The target was a protein-L-isoaspartate O-methyltransferase family protein from Mesorhizobium, possibly a single domain of it.

Target sequence: HEAVLEIGTGLGYQTAILAELAGHVWSVEIIEEFASHAEALLQDLGLSNVSIRVGDGSRGWPEHAPFDKILVSVAAGRAPPALLEQLKPGGRLVLPVGPELGQLLTVIDKDSAGQLKTRKIIPVRFSRLETV

Starting antibody Fv, with VH and VL each numbered sequentially: VH: EVQLVESGGGLVQPGGSLRLSCAASGFTFSNYYIHWVRQAPGKGLEWVAYIFADVSGISYADSVKGRFTISADTSKNTAYLQMNSLRAEDTAVYYCARNPSVDDLFEAFAYWGQGTLVTVSS VL: DIQMTQSPSSLSASVGDRVTITCRASQSIYIGLAWYQQKPGKAPKLLIYSASTLQSGVPSRFSGSRSGTDFTLTISSLQPEDFATYYCQQGLDYSLTFGQGTKVEIK

Predicted complex (target, then binder):
Amino acid sequence: HEAVLEIGTGLGYQTAILAELAGHVWSVEIIEEFASHAEALLQDLGLSNVSIRVGDGSRGWPEHAPFDKILVSVAAGRAPPALLEQLKPGGRLVLPVGPELGQLLTVIDKDSAGQLKTRKIIPVRFSRLETV
Amino acid sequence: EVQLVESGGGLVQPGGSLRLSCAASGFTFSNYYIHWVRQAPGKGLEWVAYIFADVSGISYADSVKGRFTISADTSKNTAYLQMNSLRAEDTAVYYCARNPSVDDLFEAFAYWGQGTLVTVSS
Amino acid sequence: DIQMTQSPSSLSASVGDRVTITCRASQSIYIGLAWYQQKPGKAPKLLIYSASTLQSGVPSRFSGSRSGTDFTLTISSLQPEDFATYYCQQGLDYSLTFGQGTKVEIK
């Protein structure tokens, strides 16, 4: 029943898994061809609780913010401010952060006052977040 | 106790070169971003560059890109700022600085050295 | 680059006055803003980071707040040692930037 924002839809396989676990999944993909493939996959699977937008993931999806959880499947040098803004108090953002050869999967929790607590979990290698 | 000590400042002619050092003690150097921040006489603060874990994360201000190179020797707990093609507007006190903690998401400068003066004049 | 517009450039105040200094970011930085105090001939001293978190050892008369991209440093009751220049700094962008500074002078 939670609202989840996914950055980096890709071909839609992770998106489909999230759709089984969440109330609604809002997913942003910068590559139009990947977004189209993901839409077709989700339709074939009968998953109706997903919305996909082609666009710059670093800007999130403010029209449907705030989100209970934000999952970023592409790497960023720093946490995008729009995603931090669009996270509900009590929400959790999970993203790979760092330079290409030093990415760390990072969990950021927003408290009731809007302050952030971060935990760096494991080294990872994700594709970079593309922006316009 | 955390200490940062800058050295290498001096008088240099326009077009010249100078290398600044920031010797660090009291913490594990490779776990922190080390920054250079400068202040021209009578002017405000200007961020110059940072380095993290030797070369894994480097960034420069536009005003110095292509002329300055930041580096580190983790075995000596020392960061360096190589300044080439110096101009009169590079005249400033140069500080090195470190963030408060390894877990901070936002860069802030909790620890500062005493500064070293670079004067670029003919 | 994210521009940090600080105002006023200077102000005169008396001991005991409430002083406010503002910074505006040219785009969202969430809470990624720090405030510094600098006295002549000295390195800057961190007062506040993450918009409102007081640095250890800083008196509680200093506070920071945020409204969107507008940030405020408040000194609730100005003390003689508070006459200094104050800077804001954004710490979230690829290229870190400072405000122009605010000189707080004795009236």

All structures and binding effects described here were predicted by computation, and none was measured.

The first design combined VL S52R and VL D93E and was predicted to leave binding essentially unchanged. In CDR-L2, Arg52 preserved the serine's hydrogen bond to target Gln115 and added one to the backbone of target Ala113. In CDR-L3, Glu93 only grazed target Arg78, as the aspartate had. Meanwhile, VH Asp103 lost its backbone hydrogen bond to target Thr118, which may have offset the gain. The starting design remained the running best.

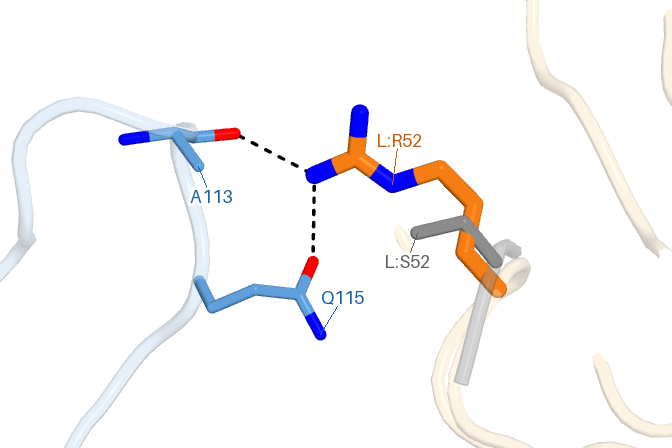
VL S52R beside target Ala113 and Gln115, with the old side chain gray, the new one orange and target residues blue. Dashes in these pictures mark polar contacts in a single prediction; the text goes by what most predictions agree on, which may be fewer bonds.

On its own, VL D93E was computed to be neutral. The longer side chain kept the negative charge but made no better contact with target Arg78, and the substitution was set aside.

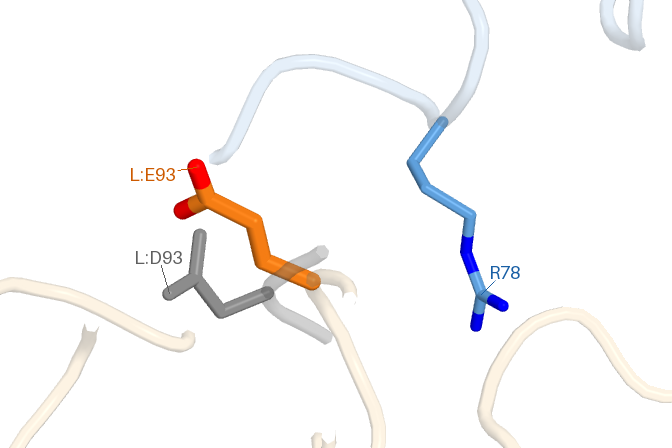
VL D93E beside target Arg78.

VL T53S was expected to have little effect on affinity and was not kept. Thr53, in CDR-L2, had hydrogen-bonded to target Gln115, whereas serine only brushed it. That bond appeared dispensable, perhaps because other VL residues also engaged the glutamine.

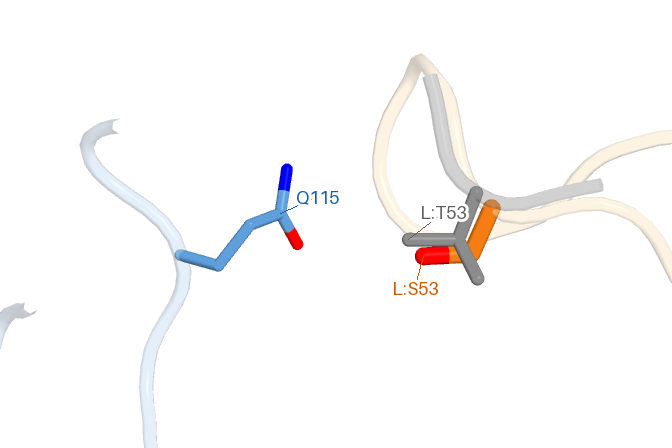
VL T53S beside target Gln115.

The pairing of VH I58T with VH D103R was predicted to weaken binding greatly and was discarded. Ile58, in CDR-H2, had made no steady target contact, while Asp103, in CDR-H3, had bonded to target Thr118 through its backbone. The variant could not be placed reliably on the target. Reversing a charge near target Lys120 was a plausible cause, but the two substitutions were not tested separately.

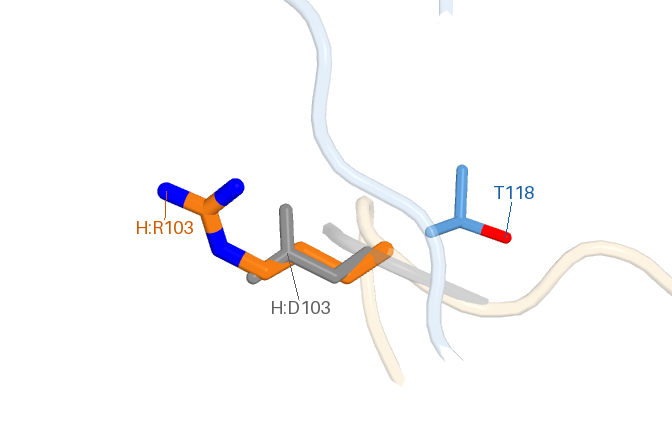
VH D103R beside target Thr118.

VL Y30R was computed to be highly unfavorable and was also discarded. Tyr30, in CDR-L1, had packed against target Leu84, Glu85, Lys110 and Leu116 and hydrogen-bonded to the backbone of target Gly114. With arginine, no dependable binding arrangement emerged. A flexible, charged chain was probably a poor replacement for a flat ring that could cover leucines while presenting a hydroxyl.

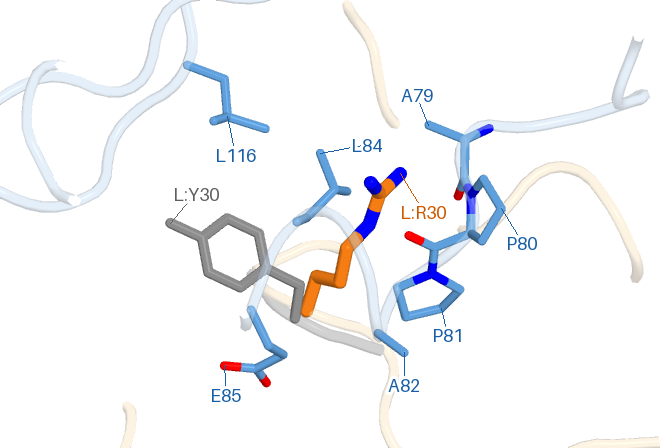
VL Y30R laid onto the earlier design's pose, with target Pro81, Leu84, Glu85 and Leu116 among the residues drawn.

VH A108F was expected to enhance affinity, and this design became the running best. Neither alanine nor phenylalanine at this CDR-H3 position touched the target consistently, so the contacts did not explain the gain. The larger side chain may have supported the loop from within the antibody.

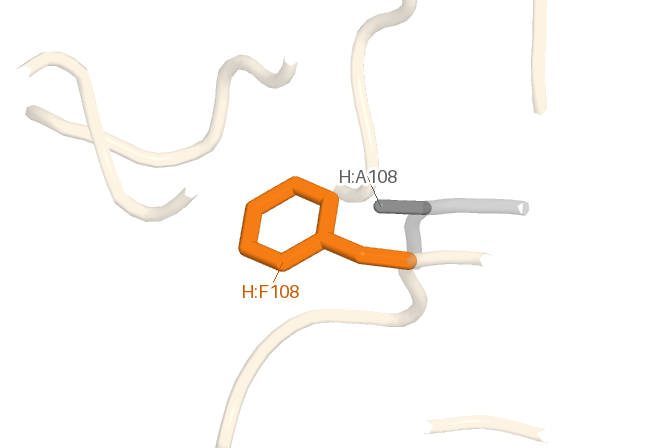
VH A108F, with no target residue close enough to be drawn.

Added to that design, VH G57A was predicted to make no real difference to binding. Both residues lay at the fringe of the interface, where CDR-H2 just reached target Pro99. The methyl group found no further contact, and glycine was retained.

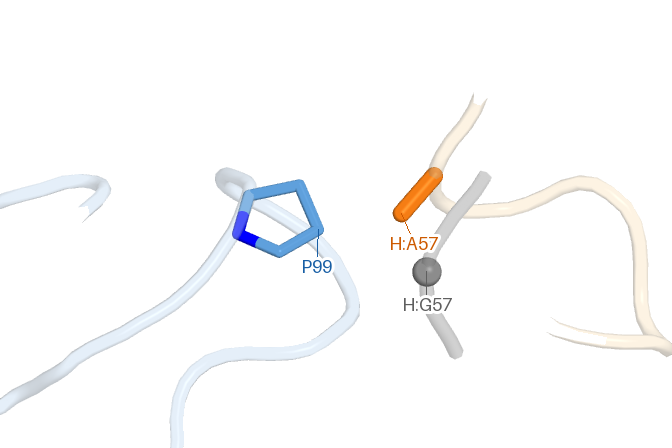
VH G57A beside target Pro99.

Together, VH L105M and VL D93W were expected to reduce affinity sharply. Leu105, in CDR-H3, had nestled among target Ala79, Leu84, Ile108 and Thr118; methionine kept only the Ala79 and Ile108 contacts. In the running best, VL Asp93 formed a salt bridge with target Arg78, which tryptophan exchanged for packing against target Gly77 and Val97. VL Tyr94 also lost its hydrogen bond to the Gly77 backbone. Poorer hydrophobic fit and lost polar bonds could both have contributed, and neither substitution was kept.

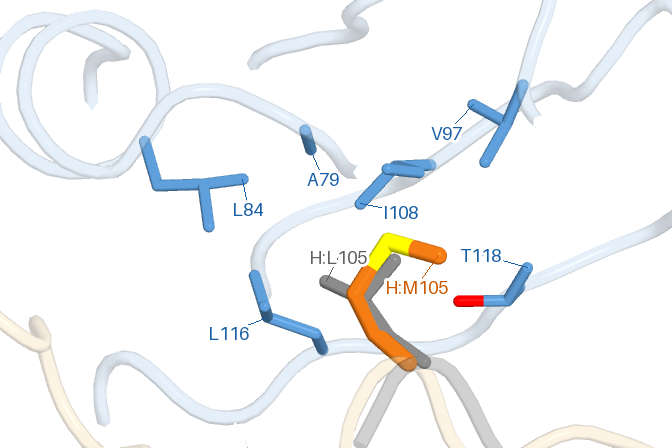
VH L105M among target Ala79, Leu84, Val97, Ile108, Leu116 and Thr118.

A design bearing VH L105K and VL S52D was computed to be strongly unfavorable and was dropped. Its position on the target was uncertain, leaving no new contacts to compare. Lysine put a charge where leucine had met a largely nonpolar patch, and aspartate replaced a serine that had hydrogen-bonded to target Gln115. The cost of burying a charge seemed the likelier explanation, although the pair could not establish it.

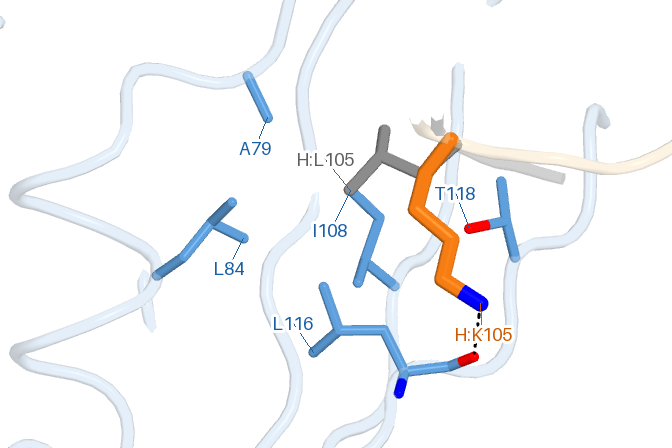
VH L105K among target Ala79, Leu84, Ile108, Leu116 and Thr118.

With VH Y33F and VL S28G, predicted binding stayed about the same, as did the running best. Removing the hydroxyl from Tyr33, in CDR-H1, ended a marginal contact with target Lys120. In CDR-L1, Gly28 gave up the serine's hydrogen bond to target Glu85 and merely skimmed target Pro81. Neither hydroxyl appeared essential in this combination.

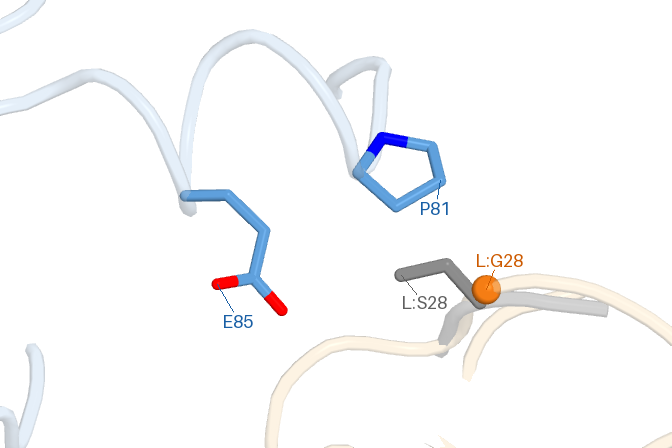
VL S28G beside target Pro81 and Glu85.

VH F106T was predicted to weaken binding, so phenylalanine stayed. Its ring, in CDR-H3, had rested on target Leu116, whereas the smaller, more polar threonine made no lasting contact. Neighboring VH Leu105 also lost its packing against target Leu84, suggesting that the ring helped seat the loop on this hydrophobic surface.

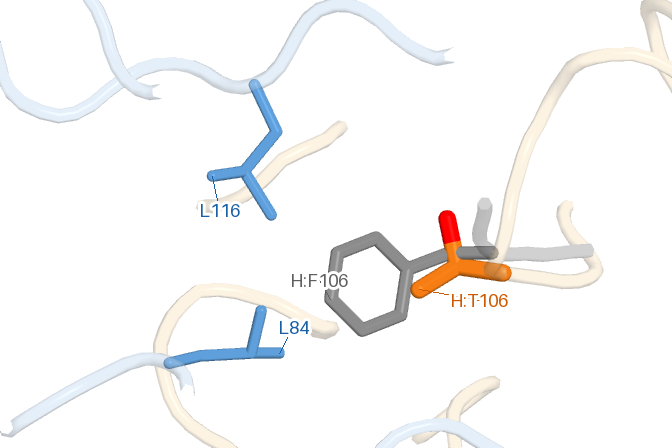
VH F106T beside target Leu84 and Leu116.

VL Y30K was expected to reduce affinity severely and was rejected. In the running best, Tyr30 hydrogen-bonded to target Lys110 in addition to making its earlier contacts. Lysine, like arginine, yielded no trustworthy model of the complex. Both results suggested that a positive charge near target Glu85 could not compensate for the lost ring and hydroxyl, particularly with target Lys110 close by.

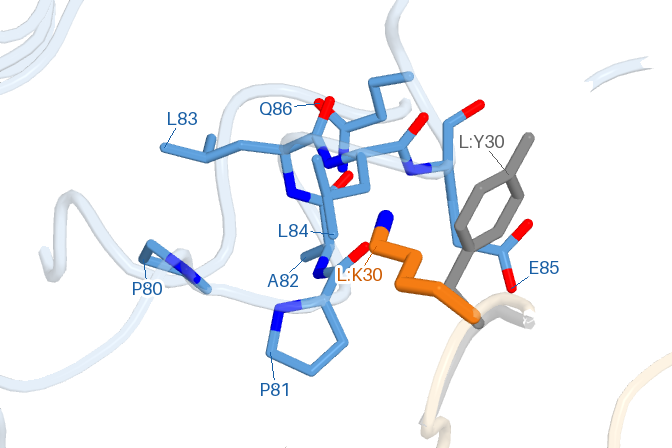
VL Y30K laid onto the earlier design's pose, with target Pro81, Leu84 and Glu85 among the residues drawn.

Combining VL S28M with VL I29W was computed to be very unfavorable, and the running best stood. Ser28 had bonded to target Glu85, and Ile29 had lightly touched target Pro81; the variant had no well-defined binding mode. Two bulkier residues immediately before VL Tyr30 may have distorted CDR-L1, though their individual effects were unresolved.

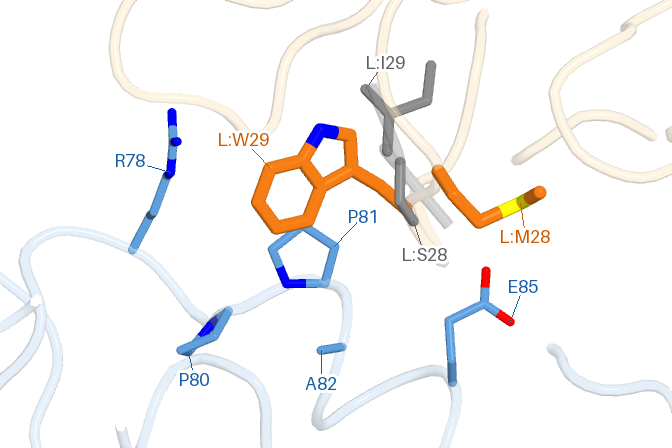
VL I29W and S28M laid onto the earlier design's pose, near target Arg78, Pro80, Pro81, Ala82 and Glu85.

VH V102E together with VH L105I was predicted to strengthen binding, and both were carried into a new running best. Val102 had only slight contact with target Lys120 in the previous best, whereas Glu102 made a backbone hydrogen bond to it. The negative charge may have suited the lysine, but no salt bridge was seen. Ile105 retained packing against target Leu84, Ile108 and Thr118 and exchanged target Ala79 for Leu116. Its branching may have fitted the patch better, but either substitution could have supplied the gain.

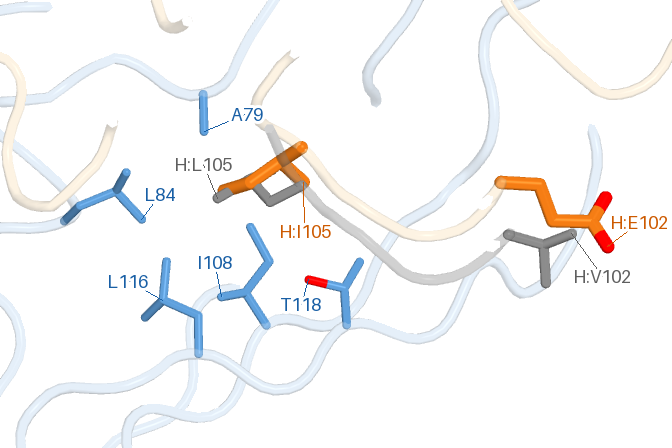
VH L105I and V102E, shown with target Ala79, Leu84, Ile108, Leu116 and Thr118.

VL L96F was computed to be favorable and was adopted into the running best. Leu96, in CDR-L3, had made no steady contact, but phenylalanine packed against target Arg78, and VL Gly91 gained a backbone hydrogen bond to the same residue. Aromatic rings associate well with both the aliphatic stem and the charged tip of arginine, so the ring may have held Arg78 in place for that bond.

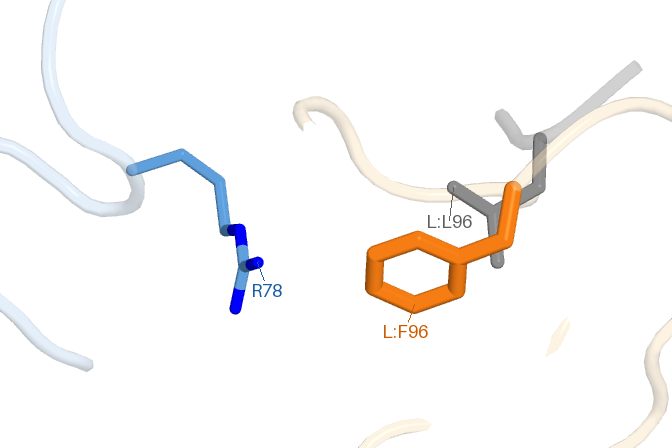
VL L96F beside target Arg78.

VL S28W was predicted to weaken binding substantially and was not retained. Serine had packed against target Pro81 and hydrogen-bonded to target Glu85. Tryptophan packed against both but lost the hydrogen bond, and the bond from VL Gly91 to target Arg78 also disappeared. Since glycine had been tolerated in an earlier pair, excess bulk shifting the light-chain loops seemed a better explanation than the missing hydroxyl alone.

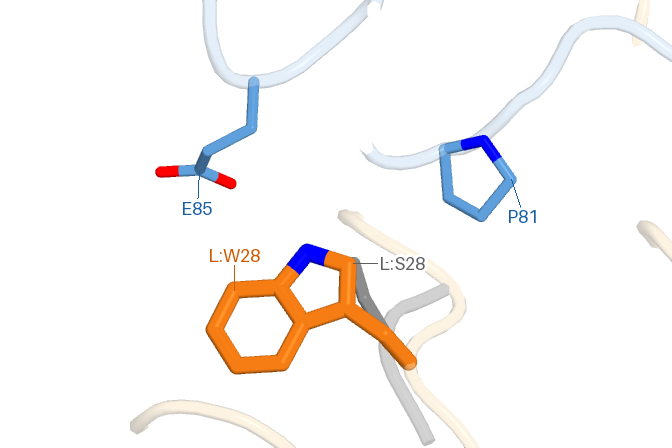
VL S28W beside target Pro81 and Glu85.

VH D104E with VL S28A was expected to reduce affinity markedly and was likewise left out. Asp104, in CDR-H3, had grazed target Thr118 and Lys120; glutamate grazed only Thr118. Ala28 lost the serine's contacts with target Pro81 and Glu85. Farther away, target Arg78 lost its hydrogen bonds to the backbones of VH Ile105 and VL Leu92, along with packing from VL Tyr94. These losses suggested a wider shift of the interface that could not be assigned to either substitution.

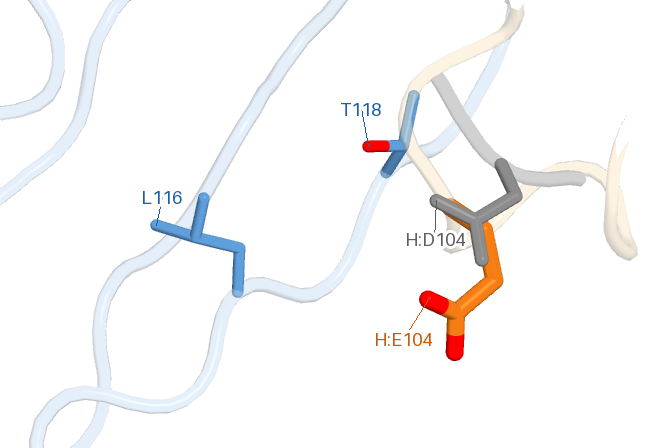
VH D104E beside target Leu116 and Thr118.

The best design overall carried VH V102E, L105I and A108F with VL L96F. It was predicted to bind far more strongly than the starting design, and its interface was modelled with confidence.

Final sequence: VH: EVQLVESGGGLVQPGGSLRLSCAASGFTFSNYYIHWVRQAPGKGLEWVAYIFADVSGISYADSVKGRFTISADTSKNTAYLQMNSLRAEDTAVYYCARNPSEDDIFEFFAYWGQGTLVTVSS VL: DIQMTQSPSSLSASVGDRVTITCRASQSIYIGLAWYQQKPGKAPKLLIYSASTLQSGVPSRFSGSRSGTDFTLTISSLQPEDFATYYCQQGLDYSFTFGQGTKVEIK

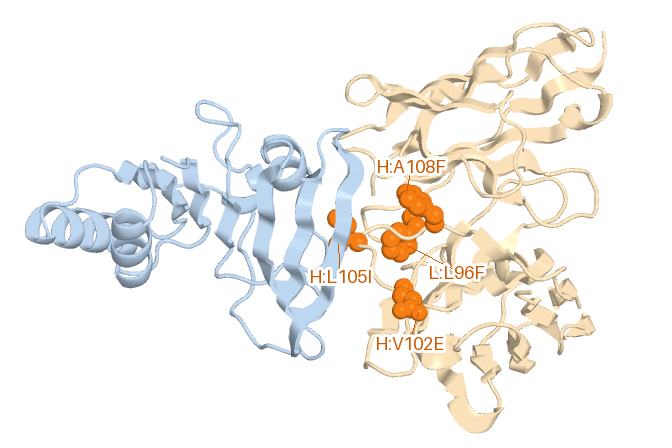
The final complex, with the target pale blue, the binder pale orange and the side chains that differ from the start as orange spheres.

The predictions favored a binder that covered the target's Leu84, Ile108 and Leu116 with well-fitted hydrophobic side chains: a branched aliphatic residue at VH 105, phenylalanine at VH 106 and tyrosine at VL 30, whose hydroxyl also reached target Lys110 and Gly114. They also favored enclosing target Arg78 between aromatic VL Tyr94 and Phe96 and the backbones of VH Ile105, VL Gly91 and VL Leu92. Phenylalanine was preferred at VH 108 despite making no steady target contact, and VH Glu102 was supported only in combination with Ile105.

At the rim, a small residue at VL 28 suited target Pro81 and Glu85, with serine the safest choice, while framework VL Arg66 maintained an untested salt bridge to Glu85. The contacts of VL 52 and 53 with target Gln115 tolerated some variation. The predictions argued most directly against a basic residue at VL 30, a bulky one at VL 28 and a small polar one at VH 106. Paired substitutions also counseled against placing a charge at VH 105, reversing the charge at VH 103 or disturbing the contacts around target Arg78.